# Reading the interface between a minibinder and a phage tail assembly protein

The target, a phage tail assembly protein from Bacillaceae: MTQLEKTTNNTASTTTESNEKGIVKFNKPFSFDGETFTQVDVSGVENLTGQDLDDAENMLLRVNKPSMVPEMSMTYLFFLASKATGKPQEFFFQLPAKDSLKVKRTVTSFLNAAE

The starting minibinder, 76 residues long: DVIERALDEVEPYLADFRDGFERFEEEAWPEVSSIIYFFYLRNSDSLAAAGLPRDPSEFRRAVRAAIRERLERRAA

Predicted complex (target, then binder):
Amino acid sequence: MTQLEKTTNNTASTTTESNEKGIVKFNKPFSFDGETFTQVDVSGVENLTGQDLDDAENMLLRVNKPSMVPEMSMTYLFFLASKATGKPQEFFFQLPAKDSLKVKRTVTSFLNAAE
Amino acid sequence: DVIERALDEVEPYLADFRDGFERFEEEAWPEVSSIIYFFYLRNSDSLAAAGLPRDPSEFRRAVRAAIRERLERRAA
């Protein structure tokens, strides 16, 4: 095997190149549904489609949490994180506040990336 | 009862999954689990008064099990 894959660096991603920003490490272990987590990878948000965003906006109405600026709504952002990770949305709401805000900020950076 | 009310609220998401629970879990569960969570938050005082789960995770698991039963009955 002489072919070198150095172009992907040590943070190889099969979806997008910004995947190191998708891993949120928690300040301390978090227990949910009988399982313990030290981190969550929300880089899958990069693979969501416009339909997923529309679904998230409709969900705000469905759960009676309307927002004029959905991209600032924790309910909206954690629904997207839920779709990207397969974890229930309550996972992100039950996180300690510091870790919950880390997730919010990380998802927001993926959605607001200018180019 | 409260579980049945939750099932009625998510019924529109169940209609397309006549082939059972597995495809539902893969395709619809993220949306449905969010609806269940906010249903729990809206009804938490009623749940406590009825002696039902006071933990949103327990409630979510109970409704998920009830969804499985309903879909499996329809697939039979």
């Amino acid at each position: 095997m002489t072919q070198l894959e150095k172009t992907t660096n040590n943070t190889a991603s099969t979806t997008t190149e910004s995947n190191e920003k998708g891993i949120v490490k928690f300040n301390k272990p978090f227990s949910f549904d009988g399982e313990t987590f030290t981190q969550v990878d929300v880089s899958g948000v990069e693979n969501l489609t416009g339909q997923d965003l529309d679904d998230a906006e409709n969900m705000l109405l469905r759960v009676n949490k309307p927002s004029m600026v959905p991209e600032m709504s924790m309910t909206y952002l954690f629904f997207l994180a839920s779709k990207a990770t397969g974890k229930p949305q309550e996972f992100f709401f039950q996180l300690p506040a510091k870790d919950s805000l880390k997730v919010k900020r990380t998802v927001t950076s993926f959605l607001n990336a200018a180019e | 009862d409260v579980i049945e009310r939750a099932l009625d609220e998510v019924e529109p998401y169940l209609a397309d999954f006549r082939d059972g629970f597995e495809r539902f879990e893969e395709e619809a569960w993220p949306e449905v689990s969010s609806i269940i969570y906010f249903f729990y938050l809206r009804n938490s005082d009623s749940l406590a008064a009825a002696g039902l789960p006071r933990d949103p995770s327990e409630f979510r698991r109970a409704v998920r099990a009830a969804i499985r039963e309903r879909l499996e009955r329809r697939a039979a």

The site on the target is mostly helical. Its hydrophobic Met59, Val63, Phe79 and Phe93 lie among polar and charged residues, including Asp55, Arg62, Gln89 and Glu90, with Phe32, Asp33 and Pro88 alongside. The binder meets this surface mainly through helices 2 and 3.

All structures and binding outcomes here come from computation rather than measurement. Each variant edits the binder and is compared with the incumbent, the best design so far.

## The binder's three helices

Problem: Binder Ser34, in helix 2, lies against target Phe79 and hydrogen-bonds to target Gln89. What does S34I do?

Solution: Predicted affinity is much lower, and no reliable binding pose emerges. Isoleucine cannot make the hydroxyl's hydrogen bond, and its branched side chain probably crowds a closely fitted spot. Serine stays.

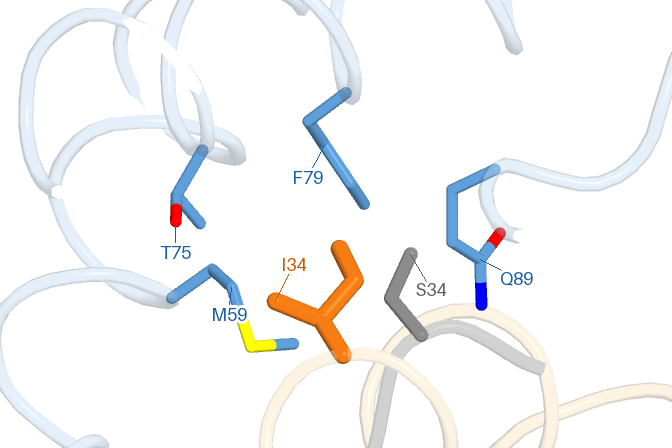
S34I beside target Met59, Phe79 and Gln89, with the old side chain gray, the new one orange and target residues blue. Throughout, dashed lines are the polar contacts of just the one model drawn; a bond that most other predictions lack is treated as absent in the text.

Problem: Binder Pro30, a turn earlier, rests on target Lys83. How does P30A fare?

Solution: The edit is predicted to be harmless but brings no gain, so it is not adopted. Alanine only grazes target Phe79, Ser82 and Lys83. Its better helix-forming tendency may be offset by that looser fit.

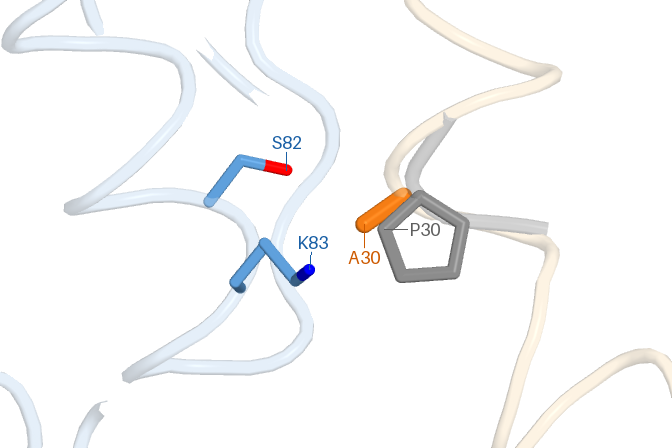
P30A near target Ser82 and Lys83.

Problem: In binder helix 3, Arg60 lies against target Phe32 and Pro88 and forms salt bridges with target Asp33 and Glu90. Its neighbour Arg61 also pairs with that aspartate. What follows from R60I/R61H?

Solution: The pair is predicted to be very harmful and is dropped. The binder has no dependable placement, plausibly because neither isoleucine nor a mostly neutral histidine can replace the salt bridges. The share of each edit is unknown.

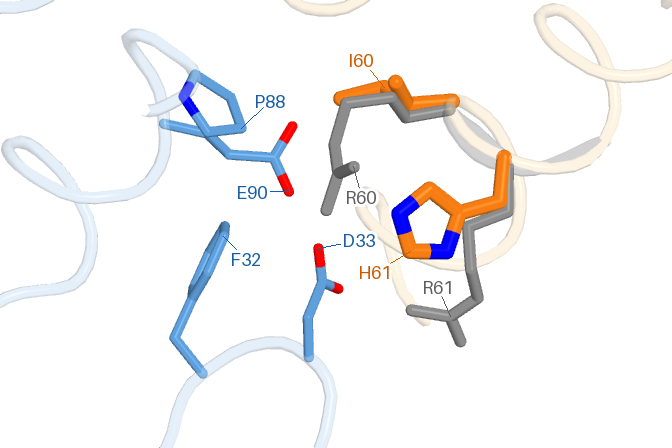
R60I/R61H laid onto the earlier design's pose, with target Phe32, Asp33, Pro88 and Glu90.

Problem: Binder Val10, in helix 1, has no persistent contact with the target. Does V10R matter?

Solution: Predicted affinity is far lower, with no convincing complex, so valine remains. Lost contacts cannot explain this. Valine may help pack the binder's own helices, where a long, charged side chain would fit poorly.

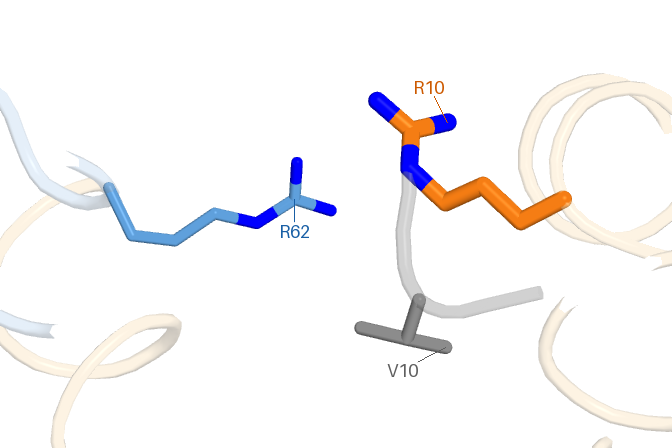
V10R laid onto the earlier design's pose, near target Arg62.

Problem: Binder Glu31, in helix 2, touches target Met59 and Phe79 and sits near the like charge of target Asp55. Binder Arg60 bridges target Asp33 and Glu90. What comes of E31R/R60M?

Solution: This variant is predicted to be strongly harmful, finds no settled pose and is set aside. Methionine cannot form the salt bridges of position 60, which is a likely cause, although arginine at 31 could also be at fault.

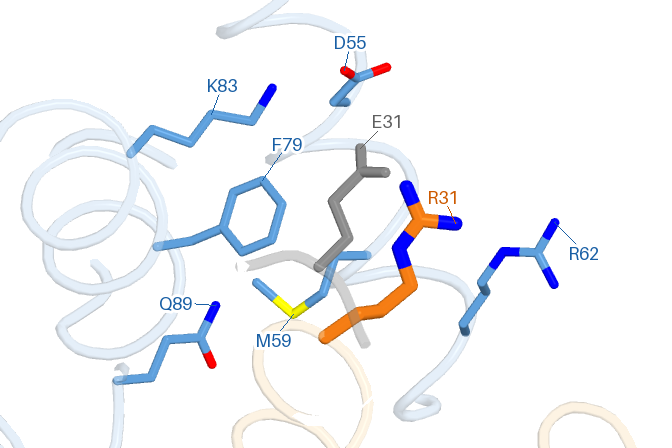
E31R among target Asp55, Met59, Arg62 and Phe79.

## The face of helix 2 and the loop before it

Problem: Binder Tyr37 lies across target Glu90 and Phe93. What happens with Y37V?

Solution: Predicted affinity is much lower, and the binder's position becomes uncertain. Valine is probably too short to cover the surface that the ring reaches, and it is less comfortable in a helix. Tyrosine is retained.

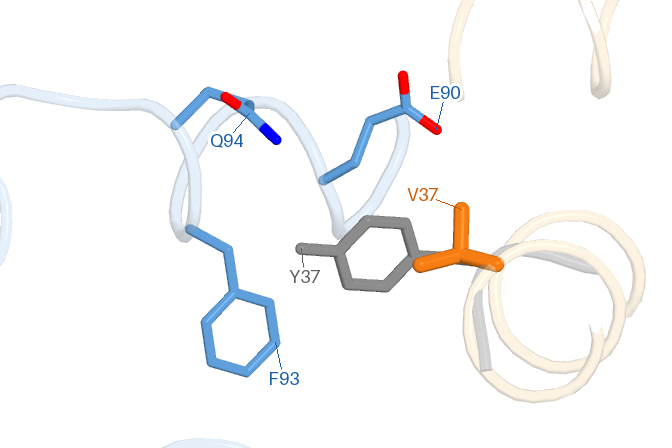
Y37V laid onto the earlier design's pose, with target Glu90, Phe93 and Gln94.

Problem: Return to binder Glu31, against target Met59 and Phe79 and close to target Asp55. What about E31M alone?

Solution: Predicted affinity is higher, and this variant becomes the incumbent. Methionine contacts target Asn58 and Met59, while binder Ile35 loses touch with the latter. The gain plausibly comes from removing repulsion between two acids while offering a flexible, nonpolar chain to a partly hydrophobic patch.

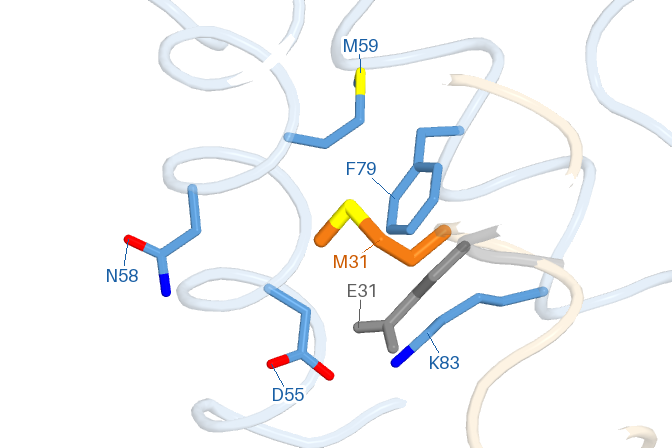
E31M with target Asp55, Asn58, Met59 and Phe79.

Problem: Binder Phe38 touches target Val63, Lys65, Thr75 and Phe93, whereas Glu26 and Arg42, on the same binder helix, make no lasting contact. How does E26R/F38H/R42D compare?

Solution: The combination is predicted to be helpful, and all three edits carry forward. Histidine keeps those contacts except target Thr75 and adds a hydrogen bond to target Gln89. Binder Arg26 and Asp42 stay off the target. Elsewhere, binder Met31 gains packing against target Asp55, as does binder Ser34 against target Gln89, while the binder's own Asp55 approaches the like charge of target Glu90. A ring that both packs and hydrogen-bonds is an attractive explanation, but no variant isolates it.

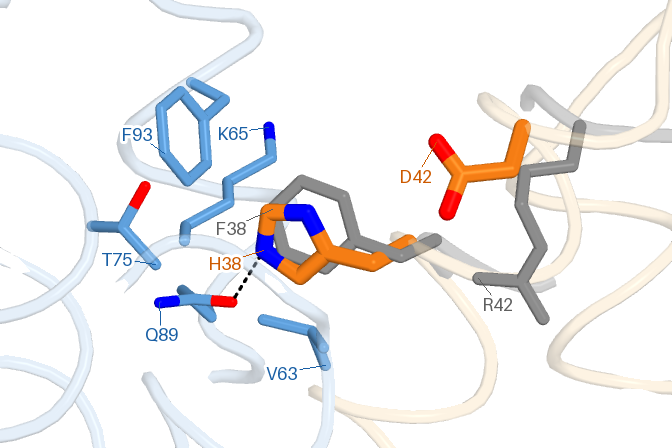
F38H/R42D with target Val63, Lys65, Gln89 and Phe93.

Problem: Binder Phe17 sits in a loop without a regular target partner. What does adding a hydroxyl through F17Y do?

Solution: Predicted affinity is essentially unchanged, and the incumbent stands. Tyrosine does not engage the target either, and presumably fills much the same space.

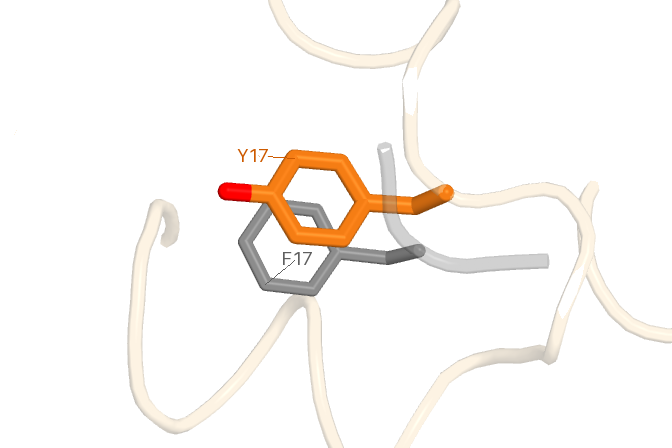
F17Y, with no target residue close enough to draw.

## Where helices 2 and 3 meet the target

Problem: Binder His38 touches target Val63, Lys65 and Phe93 and bonds to target Gln89. Binder Asp42 has no target partner, and binder Arg61 pairs with target Asp33. What is the effect of H38K/D42W/R61H?

Solution: Together they are predicted to be very harmful, leaving no trustworthy pose, and none is kept. Losing the ring at 38 or the salt bridge at 61 could be responsible, as could the bulky tryptophan.

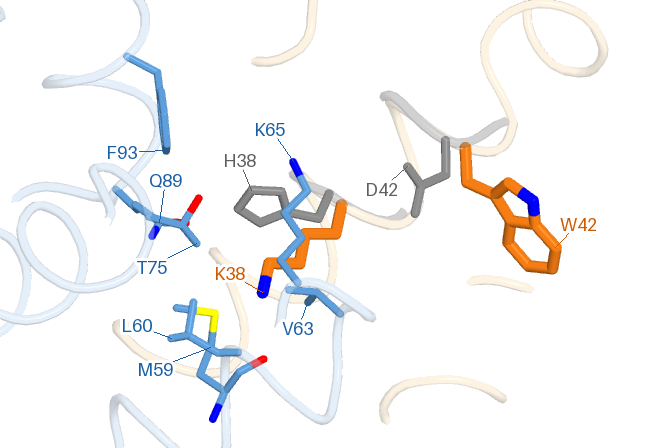
H38K/D42W laid onto the earlier design's pose, with target Val63, Lys65, Gln89 and Phe93.

Problem: Binder Ser57, near the start of helix 3, hydrogen-bonds to target Glu90 through both backbone and side chain. Binder Arg61 holds target Asp33. Where does S57Y/R61N lead?

Solution: To far lower predicted affinity and no well-defined complex, so the incumbent holds. Tyrosine probably cannot put its hydroxyl where serine does, and asparagine lacks arginine's charge and reach. Either change might suffice.

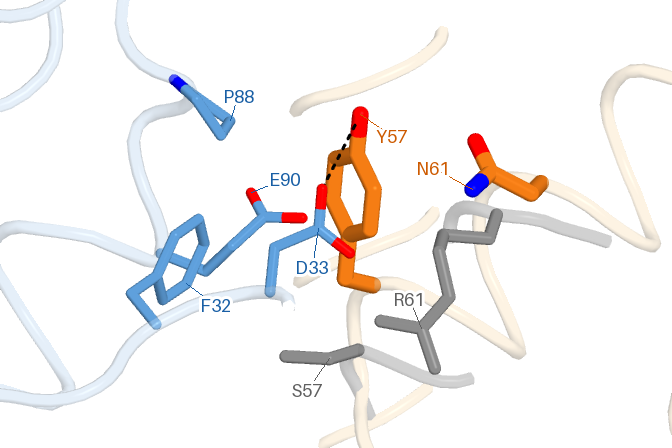
S57Y/R61N with target Phe32, Asp33, Pro88 and Glu90.

Problem: In the present incumbent, binder Pro30 only brushes target Phe79, Ser82 and Lys83. What does P30A do in this setting?

Solution: Here it is predicted to be helpful, and it joins the incumbent. Alanine settles against target Lys83. The edits adopted in the meantime, including E31M next door, may have shifted the helix enough to suit it. An edit's value can depend on the sequence around it.

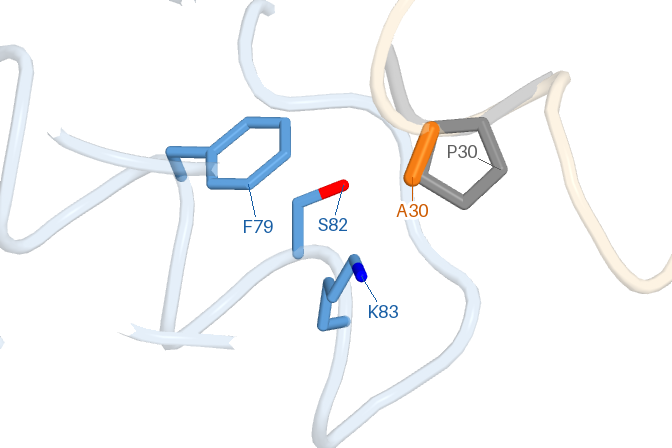
P30A beside target Phe79, Ser82 and Lys83.

Problem: Binder Met31 now lies against target Asp55, Met59 and Phe79. How does M31N change things?

Solution: Predicted affinity is lower, so methionine stays. Asparagine keeps target Met59 and Phe79 but loses target Asp55, and binder Ile35 takes over from binder Ser34 in touching target Met59. Being uncharged seems to be only part of methionine's advantage, with its length and nonpolar surface probably counting too.

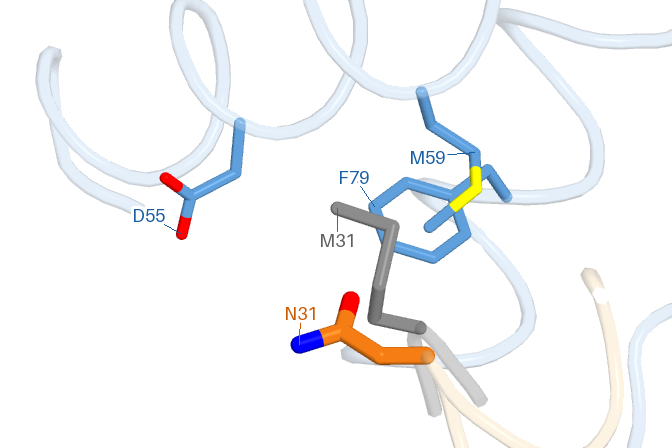
M31N with target Asp55, Met59 and Phe79.

Problem: Binder Glu9, in helix 1, makes a backbone hydrogen bond and a salt bridge with target Arg62, which binder Ile35 also touches. Binder Arg60 spans target Asp33 and Glu90. What does E9K/I35Y/R60Q do?

Solution: It is predicted to be severely harmful, gives no reliable pose and is discarded. Each edit has a possible cost: lysine faces a positive charge, tyrosine adds bulk, and glutamine gives up the salt bridges.

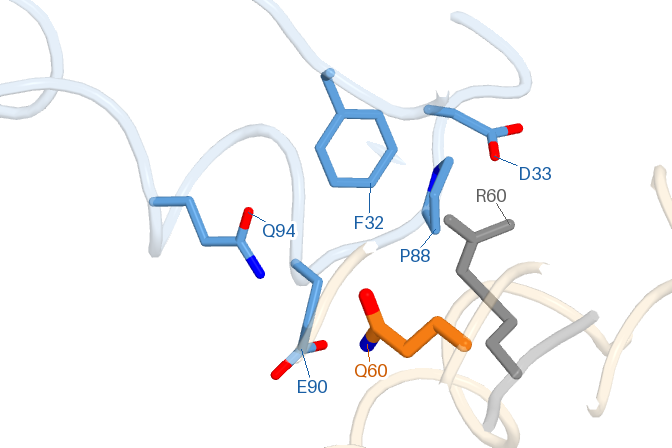
R60Q with target Phe32, Asp33, Pro88 and Glu90.

Problem: Binder Ile35 rests on target Arg62, while binder His38 and Ser57 hydrogen-bond to target Gln89 and Glu90, respectively. What about I35E/H38Q/S57Y?

Solution: Predicted affinity is much lower, the docking is uncertain, and the incumbent remains. Tyrosine at 57 again accompanies a large loss, but it never appears alone. Removing nonpolar packing at 35 or the ring at 38 may matter as much.

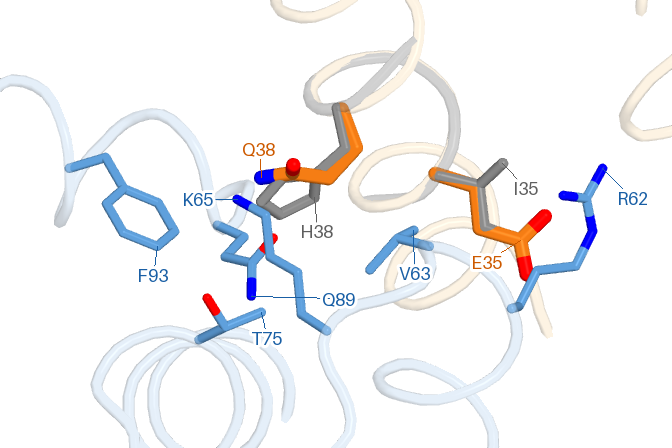
I35E/H38Q laid onto the earlier design's pose, with target Arg62, Val63, Gln89 and Phe93.

Problem: Binder Ser33, in helix 2, skims target Pro88, and binder Ser57 bonds to target Glu90. How does S33L/S57N fare?

Solution: The pair is predicted to be very harmful and is rejected. Leucine makes only glancing contact with target Pro88 and Glu90, while asparagine lies against target Asp33 without serine's hydrogen bonds. Binder Asp55 and Pro56 part from target Glu90, and binder Tyr37 loses a hydrogen bond to target Gln94, although binder Ala30 gains target Phe79. This suggests a loosened grip around the target's glutamate, to which either edit could contribute.

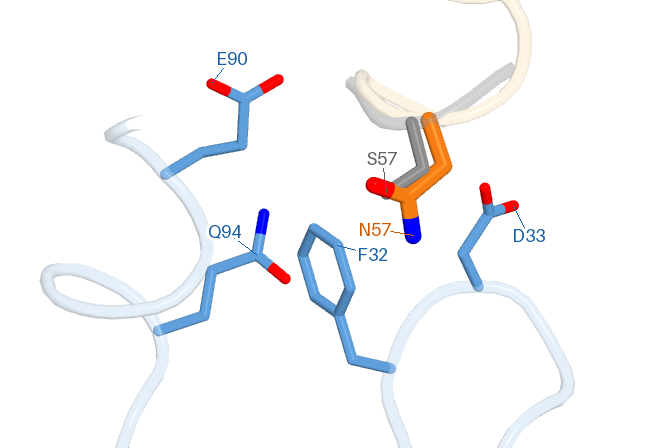
S57N with target Phe32, Asp33, Glu90 and Gln94.

## The loops and framework behind the interface

Problem: Binder Asp19 and Arg54 lie in loops, and neither consistently touches the target. What does D19G/R54P do?

Solution: Predicted affinity is higher, and both edits enter the incumbent. Neither new residue engages the target, so contacts do not explain the gain. Glycine might ease a turn, or proline might steady the loop leading into helix 3.

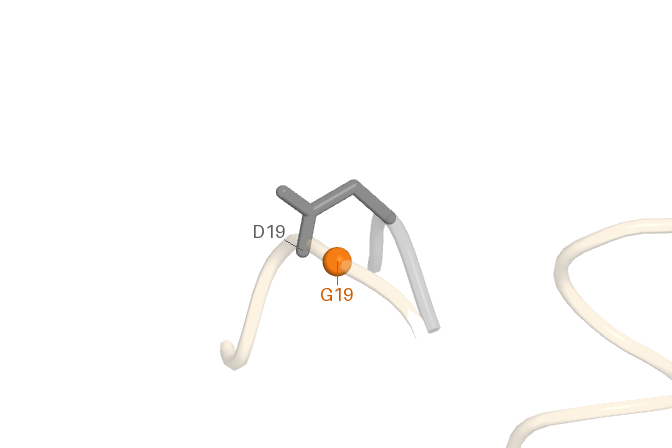
D19G, with no target residue near enough to show.

Problem: Binder Phe59, in helix 3, has no sustained target contact. What follows from F59E?

Solution: Far lower predicted affinity, so phenylalanine is kept. Glutamate has no target partner either, leaving the contacts uninformative. The ring probably belongs to the binder's core, where a charge could unsettle the helix that presents Ser57 and Arg60.

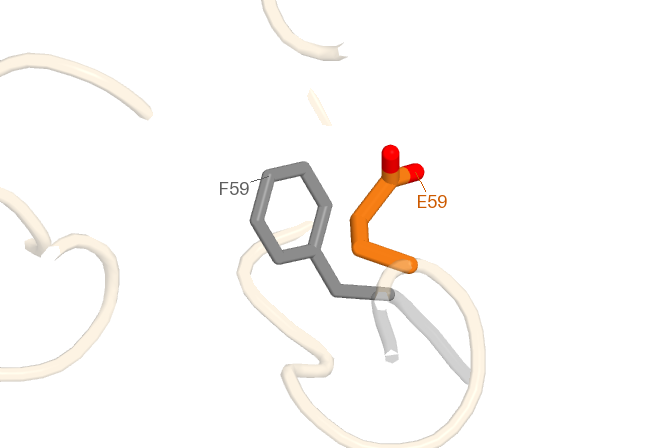
F59E, with no target residue within drawing distance.

Problem: Binder Asp16 is another loop residue that stays off the target. Does reversing its charge with D16R make a difference?

Solution: The edit is predicted to be harmless, with no advantage, and is not adopted. Arginine also finds no target partner, and the position probably faces solvent, which accepts either charge.

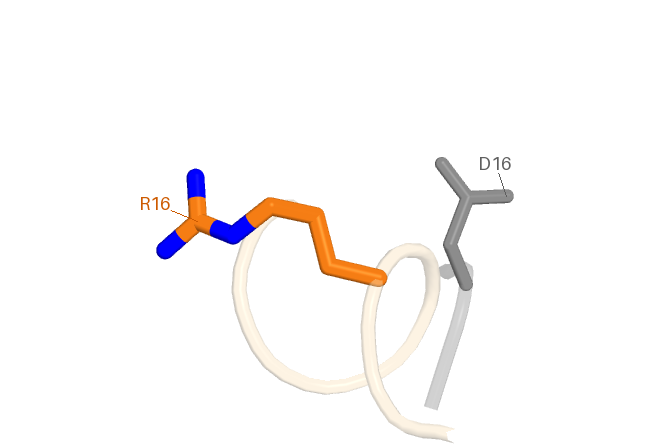
D16R, with no target residue close enough to appear.

## The whole interface

The best design combines D19G/E26R/P30A/E31M/F38H/R42D/R54P. Its predicted affinity is much higher than that of the starting design, and its interface is modelled with confidence.

Its sequence: DVIERALDEVEPYLADFRGGFERFEREAWAMVSSIIYHFYLDNSDSLAAAGLPPDPSEFRRAVRAAIRERLERRAA

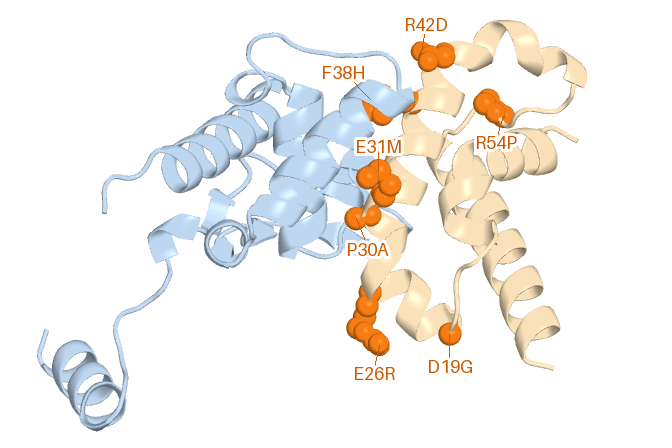
The final complex, with the target pale blue, the binder pale orange and side chains that differ from the start as orange spheres.

What, then, does this target want? Along binder helix 2, the predictions favor a long, nonpolar methionine at 31 against target Met59 and Phe79, a small serine at 34 bonding to target Gln89, and an aromatic tyrosine at 37 over target Glu90 and Phe93. A ring suits position 38, where histidine also reaches target Gln89. Alanine at 30 is favored only in the later setting. Binder Glu9 and Ile35 attend to target Arg62.

On helix 3, the predictions favor serine at 57 to hydrogen-bond with target Glu90, and arginines at 60 and 61 facing the acidic patch of target Asp33 and Glu90. The evidence for these positions, as for 9, 35 and 38, comes from combined edits.

The predictions argue against bulk at 34, a short side chain at 37, an acidic or short polar residue at 31, and giving up the helix 3 salt bridges. They also disfavor the charges tried at binder Val10 and Phe59, which seem to support the interface from within the fold.